User: What surface does this minibinder cover on its target, a DUF2147 domain-containing protein from Burkholderiales?

Target: MKAALATALLLASTTAAMAQMSPVGLWRSVDDKTGEVKAEIRIEEVGNAFAGRIEKTLKKDTKADAVCDECTDDRKGKPILGLEIIRGNKILDPENGKEYRASFTPIADGKKLEVRGYLGPFWRTQVWNRAQ

Starting binder: QKKYKVSKKLVEEIKNILKENGLEGQAEDFYDMFGDLGDDDEVELDVNTNPTEEDFEEYKEDGLDPLSFEELEKLQKKIIELMDKEQ

Here is the predicted structure of the unmutated complex.
Amino acid sequence: MKAALATALLLASTTAAMAQMSPVGLWRSVDDKTGEVKAEIRIEEVGNAFAGRIEKTLKKDTKADAVCDECTDDRKGKPILGLEIIRGNKILDPENGKEYRASFTPIADGKKLEVRGYLGPFWRTQVWNRAQ
Amino acid sequence: QKKYKVSKKLVEEIKNILKENGLEGQAEDFYDMFGDLGDDDEVELDVNTNPTEEDFEEYKEDGLDPLSFEELEKLQKKIIELMDKEQ
């Protein structure tokens, strides 16, 4: 009886630690210039890759019916709310319609996500805060 | 790696350097990533100061005649020198 209880606690601890050190979850994106919270992004694991969608728009000047007019692929004219902005190792900027190679690294014990957008040897970094 | 604070004017100068070297697609992508700034604003830009061929993978599909790794390294050093000068 006592040994079985200890085993259950270890399994629960292992699961919680893995979830925290993963890009999977709900994140609040932050503008690296202004510190403004822009959106809530839900990242899920799909096969061997990640997919991320805008679940909530938080930027003050975003219209409720805003669409990705600048997108050039299957996302052209799609609503910003629900838009898939992370596909594998790419991130879409819906304001300019451009995709960038990206990396997503949990930091601060999984409380923050370091999001890097690359252009060759240059990159721009944002730090998103875990909401869930 | 090195971090720079770059103004809109400097972003435009780097865009023009990329364009002049036949990297027009990369020049537009650079401006889109870094150039959404007001005249008095700056953006943080990180750079790998010791790049490898892999770091230039996106550049290989740009322009009519692809630049060699040596040419890309020389171009990047020119850009780094420009950014150092503006600090």

Model: It covers the target's strands and turn from Gly117 to Arg124, along with nearby Lys33, Lys98, Tyr100 and Arg101. All structures and binding outcomes here are computed, not measured.

User: Call the best design so far the reference, and build each round on it. What do Asp32Glu and Asp46Glu do to binding?

Model: They weaken predicted binding. Binder position 32 loses its salt bridge to target Lys98, while position 46 adds hydrogen bonds to target Trp123 and Thr125. Neither substitution can be blamed alone.

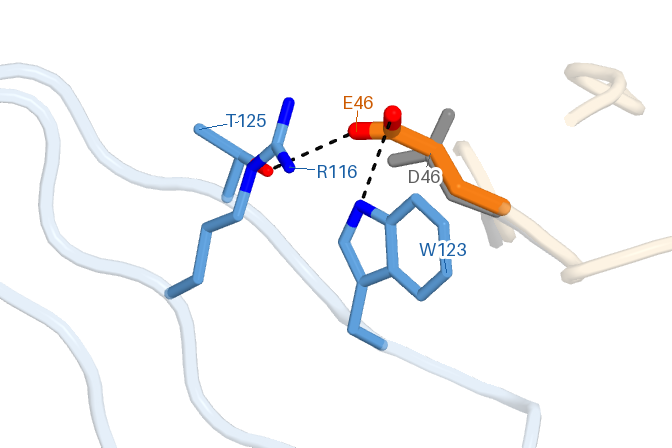
Asp46Glu near target Arg116, Trp123 and Thr125, with the old side chain gray, the new orange and target residues blue. Only one of the repeated predictions is pictured each time, with dashes for its possible hydrogen bonds; a bond that most other predictions lack is treated as absent in the text.

User: Would Asp36Gln bind any differently from the reference?

Model: Yes, more weakly, by prediction. This loop residue escapes the like charge of target Glu95 but loses a backbone hydrogen bond with target Lys33. A new salt bridge from binder Asp41 to that lysine apparently cannot compensate.

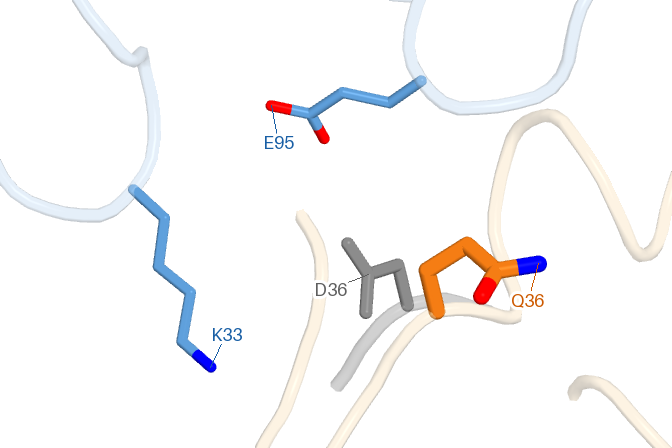
Asp36Gln with target Lys33 and Glu95.

User: Does Asp46Leu reduce the binder's hold?

Model: Yes, the predicted hold is reduced. Leucine keeps the strand's backbone pairing and packing with target Trp123, so the contacts leave the loss unexplained.

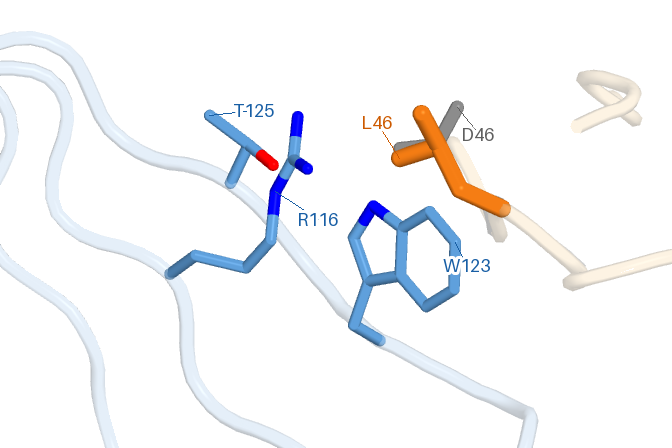
Asp46Leu with target Arg116, Trp123 and Thr125.

User: What does Asp41Glu do?

Model: It strengthens predicted binding and joins the reference. The loop aspartate has no lasting target contact, whereas glutamate just reaches target Lys33. The longer acid may bring opposite charges closer, though the contact is marginal.

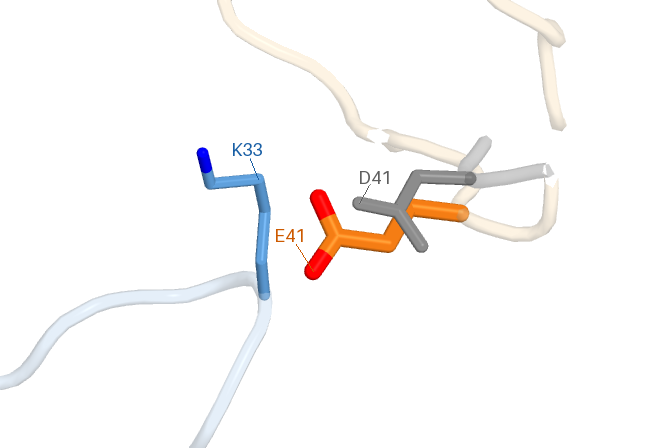
Asp41Glu with target Lys33.

User: Would Leu45Pro change binding?

Model: Yes, it is predicted to be far weaker. Leucine rests against target Phe122, while proline only grazes target Trp123 and Arg124. Proline also lacks a backbone NH and may distort the binder's strand.

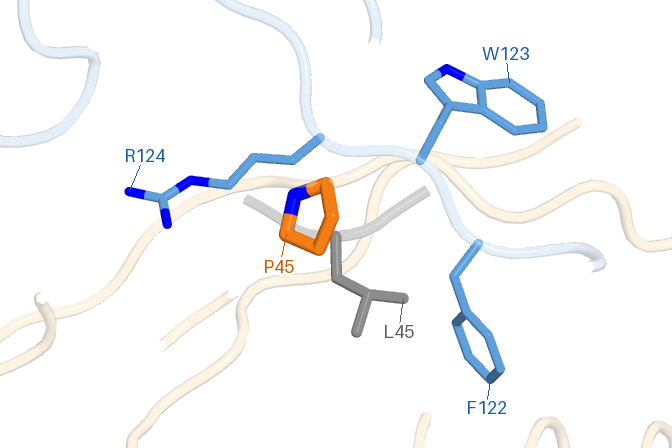
Leu45Pro with target Phe122, Trp123 and Arg124.

User: Do Leu37Trp and Asp46Leu loosen the hold?

Model: Yes, the modelled hold is much looser. Binder position 37 keeps target Lys33 and adds Arg124, while position 46 loses a side-chain hydrogen bond that this reference makes to target Trp123. Asp46Leu is unfavorable alone, but the bulky tryptophan may add to the cost.

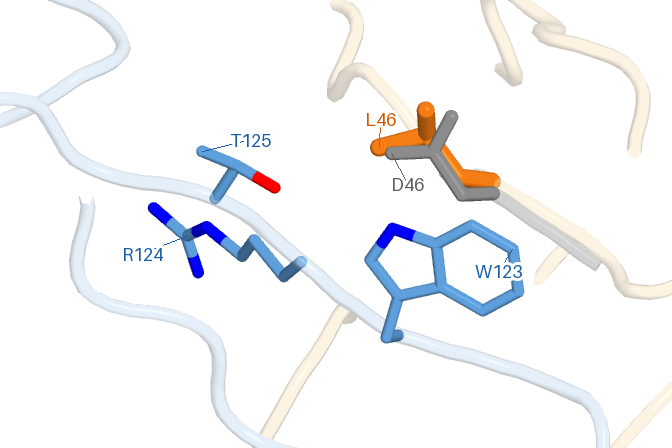
Asp46Leu with target Trp123, Arg124 and Thr125.

User: What does Asp32Asn do to binding?

Model: Nothing notable; predicted binding holds steady, and the reference keeps aspartate. Asparagine still lies against target Asn96 and Lys98 without the backbone hydrogen bond or salt bridge, suggesting that the charge is dispensable.

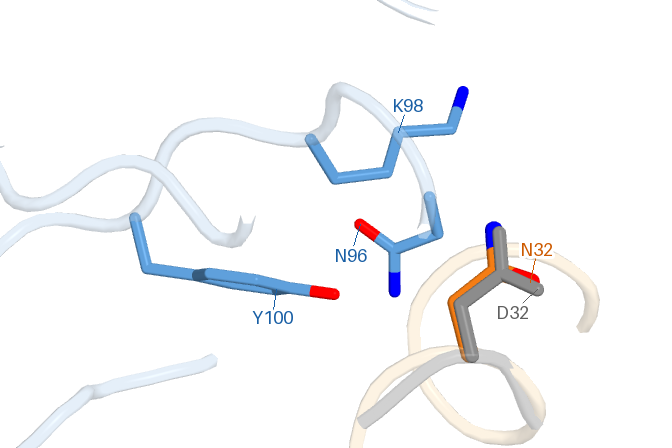
Asp32Asn with target Asn96, Lys98 and Tyr100.

User: Would Asp55Gln with Met83Ile bind differently?

Model: Yes, more strongly in the prediction, and both carry forward. The old residues skim target Gly120, Pro121 and Phe122, and the new ones make no stable contact. Elsewhere, some packing is lost and binder Asp62 gains a salt bridge to target Arg101. The benefit may be indirect and cannot be assigned to either substitution.

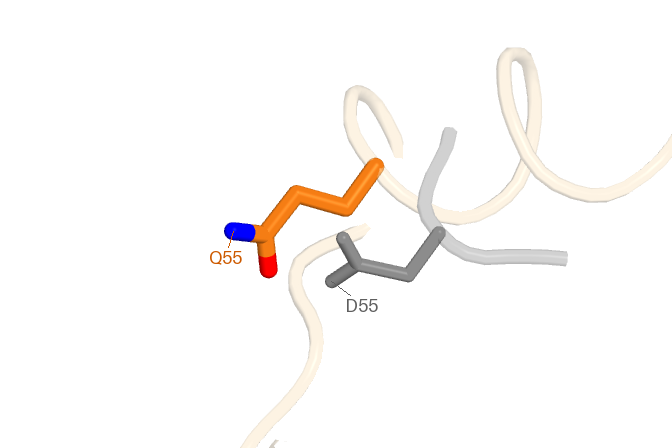
Asp55Gln, with the old binder laid onto the new pose and no target residue near enough to draw.

User: Do Asp32Pro and Leu45Ile reduce the hold?

Model: Yes, the predicted hold drops sharply. Binder position 32 loses target Lys98, while isoleucine preserves contact with target Phe122. Proline may disturb the binder's second helix, though its effect is not isolated.

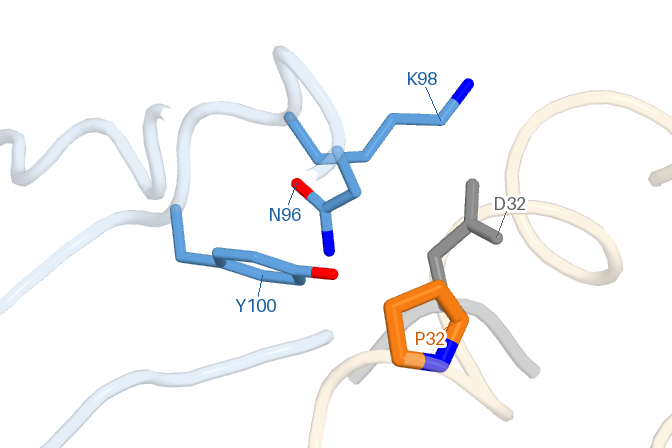
Asp32Pro with target Asn96, Lys98 and Tyr100.

User: What do Phe30Tyr and Tyr59Arg do?

Model: They greatly weaken predicted binding. In the reference, binder Phe30 meets target Leu119 and Phe122, and binder Tyr59 covers target Gly120 and Pro121. The variant cannot be placed reliably, so its contacts are unknown. Added polarity may suit this greasy patch poorly.

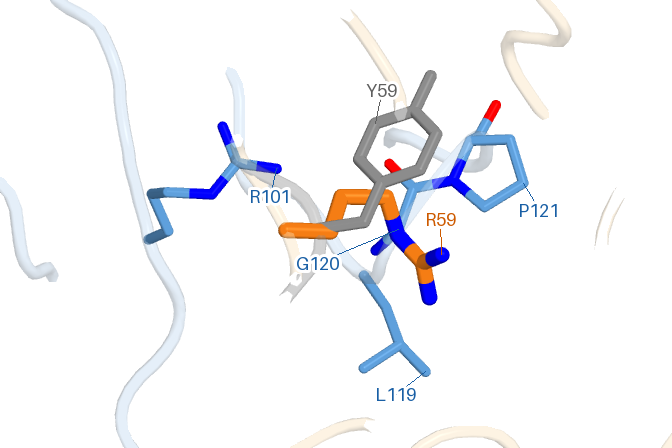
Tyr59Arg, laid onto the earlier design's pose, with target Arg101, Leu119, Gly120 and Pro121.

User: Would Asp62Lys alter binding?

Model: Yes, computed binding is far weaker. Aspartate pairs with target Arg101 and hydrogen-bonds to the backbone of target Gly120. Lysine loses both interactions and sets a positive charge beside the arginine, probably repelling it.

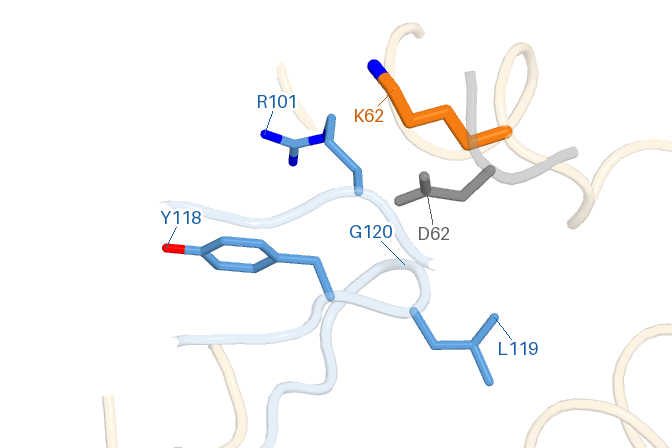
Asp62Lys with target Arg101, Tyr118, Leu119 and Gly120.

User: Do Gln26Phe and Phe30Leu loosen the hold?

Model: No, the predicted hold becomes firmer, and both enter the reference. Glutamine only brushes target Leu119, whereas the new ring lies against target Leu119, Gly120 and Phe122. Binder Leu30 retains its predecessor's partners. Broader hydrophobic coverage plausibly helps, but the credit belongs to the pair.

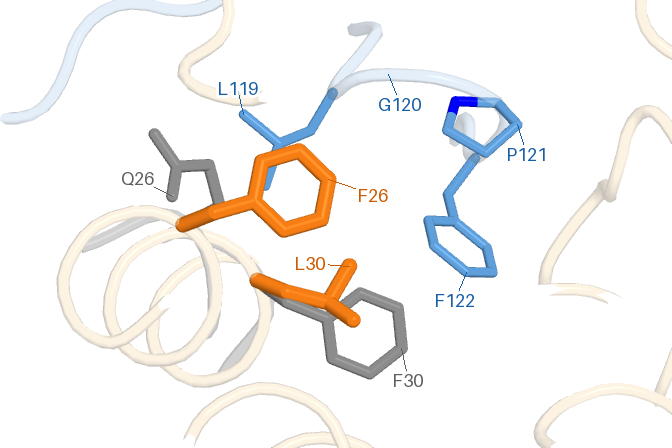
Gln26Phe and Phe30Leu with target Leu119, Gly120, Pro121 and Phe122.

User: What do Asp29Asn and Gln76Phe do to binding?

Model: Predicted binding stays about level, and neither is kept. Asparagine trades a salt bridge with target Lys98 for a hydrogen bond. Phenylalanine keeps target Pro121 and adds Phe122, which binder Ile79 releases, so the exchanges may cancel.

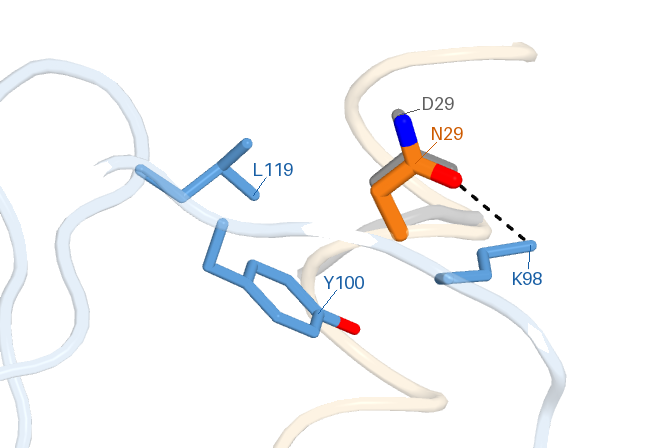
Asp29Asn with target Lys98, Tyr100 and Leu119.

User: Would Asp46Val with Tyr59Asn bind any differently?

Model: Yes, far more weakly, as modelled. Valine keeps the backbone pairing with target Trp123 but loses the side-chain hydrogen bond. Asparagine still meets target Gly120 and Pro121, though it has less surface to offer than tyrosine. Either could contribute.

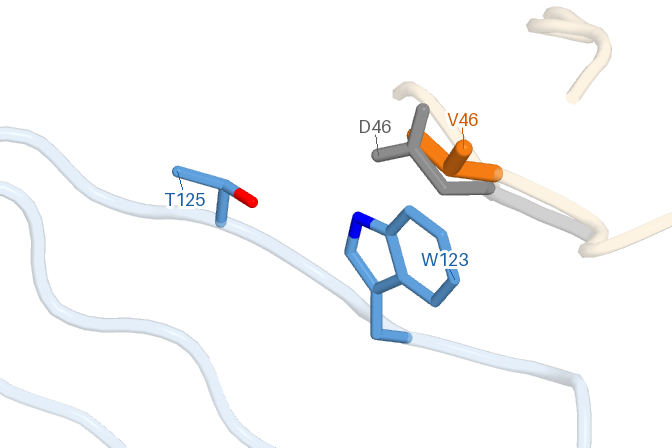
Asp46Val with target Trp123 and Thr125.

User: Does Leu30Ala reduce the hold?

Model: Yes, a large reduction is predicted. Leucine nestles against target Leu119 and Phe122, whereas alanine scarcely reaches the former, probably leaving a hollow in the hydrophobic interface.

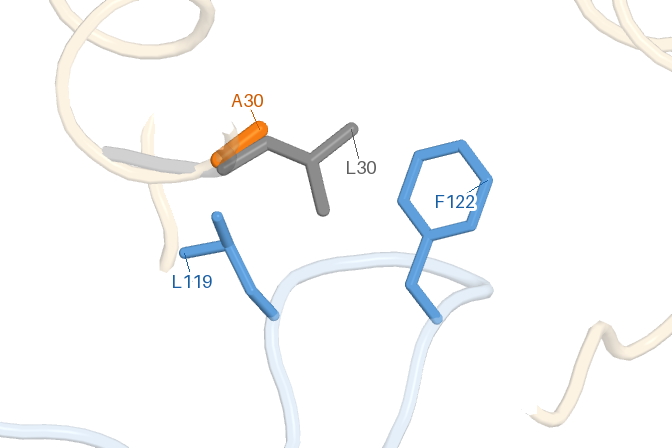
Leu30Ala with target Leu119 and Phe122.

User: What does Asp36Phe do?

Model: It severely weakens predicted binding. In this reference, the aspartate forms salt bridges with target Lys33 and Arg124, despite lying near the target's own Asp32. Phenylalanine instead contacts target Ile91 and Asp93, apparently a poor exchange for those charge pairs.

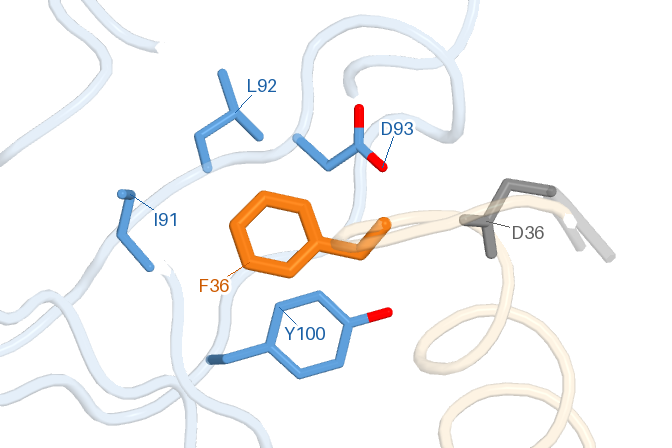
Asp36Phe, with the old binder laid onto the new pose, near target Ile91, Leu92, Asp93 and Tyr100.

User: Would Asp29Asn with Tyr59Phe change binding?

Model: Yes, it is expected to weaken. Asparagine again gives up the salt bridge to target Lys98, and both it and binder Asp32 stop packing against that lysine. Phenylalanine still covers target Gly120 and Pro121. The missing hydroxyl may matter, but neither substitution is tested alone.

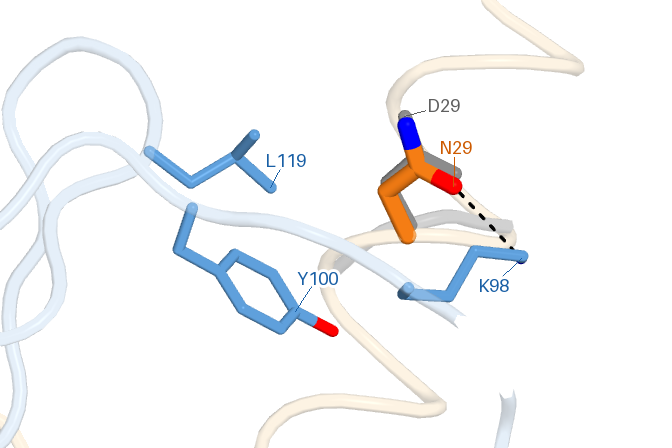
Asp29Asn with target Lys98, Tyr100 and Leu119.

User: Does Gln1Ser loosen the hold?

Model: No, the predicted hold is essentially unaffected, and the reference stands. Both residues touch target Trp123, suggesting some tolerance at the binder's terminus.

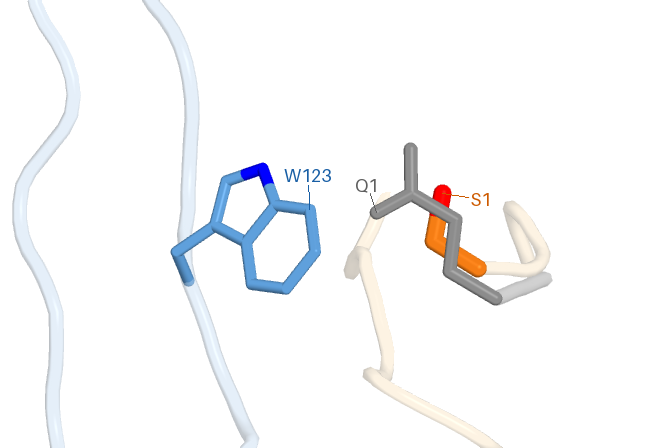
Gln1Ser with target Trp123.

User: Which design ranks best overall?

Model: The one carrying Gln26Phe, Phe30Leu, Asp41Glu, Asp55Gln and Met83Ile, which is predicted to bind far better than the start.

Its sequence: QKKYKVSKKLVEEIKNILKENGLEGFAEDLYDMFGDLGDDEEVELDVNTNPTEEQFEEYKEDGLDPLSFEELEKLQKKIIELIDKEQ

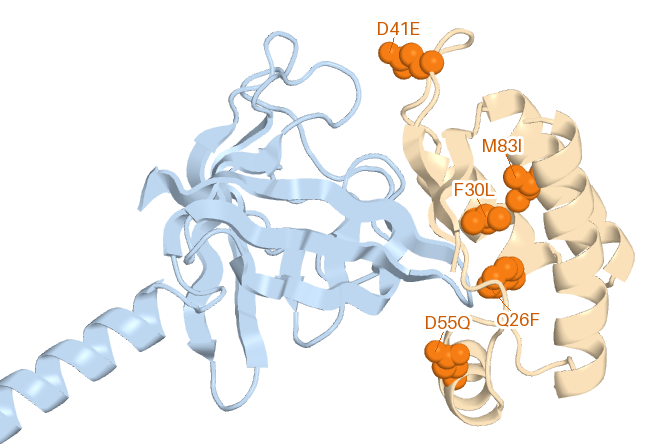
The final complex, with the target pale blue, the binder pale orange and side chains that differ from the start as orange spheres.

User: What does this target want from a binder?

Model: The predictions favor hydrophobic cover over target Leu119 through Phe122, supplied by binder Phe26, Leu30, Leu45 and Tyr59. Beside that patch, the binder's strand pairs with target Trp123 through position 46, where no variant tried improves on aspartate.

They also favor acids facing the target's basic residues: binder Asp62 for Arg101, binder Asp36 for Lys33 and Arg124, and binder Glu41 near Lys33. Binder position 32 tolerates neutral asparagine, and binder Gln55 and Ile83 are favored as a pair without steady target contact.

The changes to avoid in the binder are shrinking position 30 to alanine, reversing the charge at 62, removing the acid at 36, and putting proline in the contacting strand or, probably, the helix. Replacing binder Tyr59 also looks risky, although that evidence comes only from paired substitutions.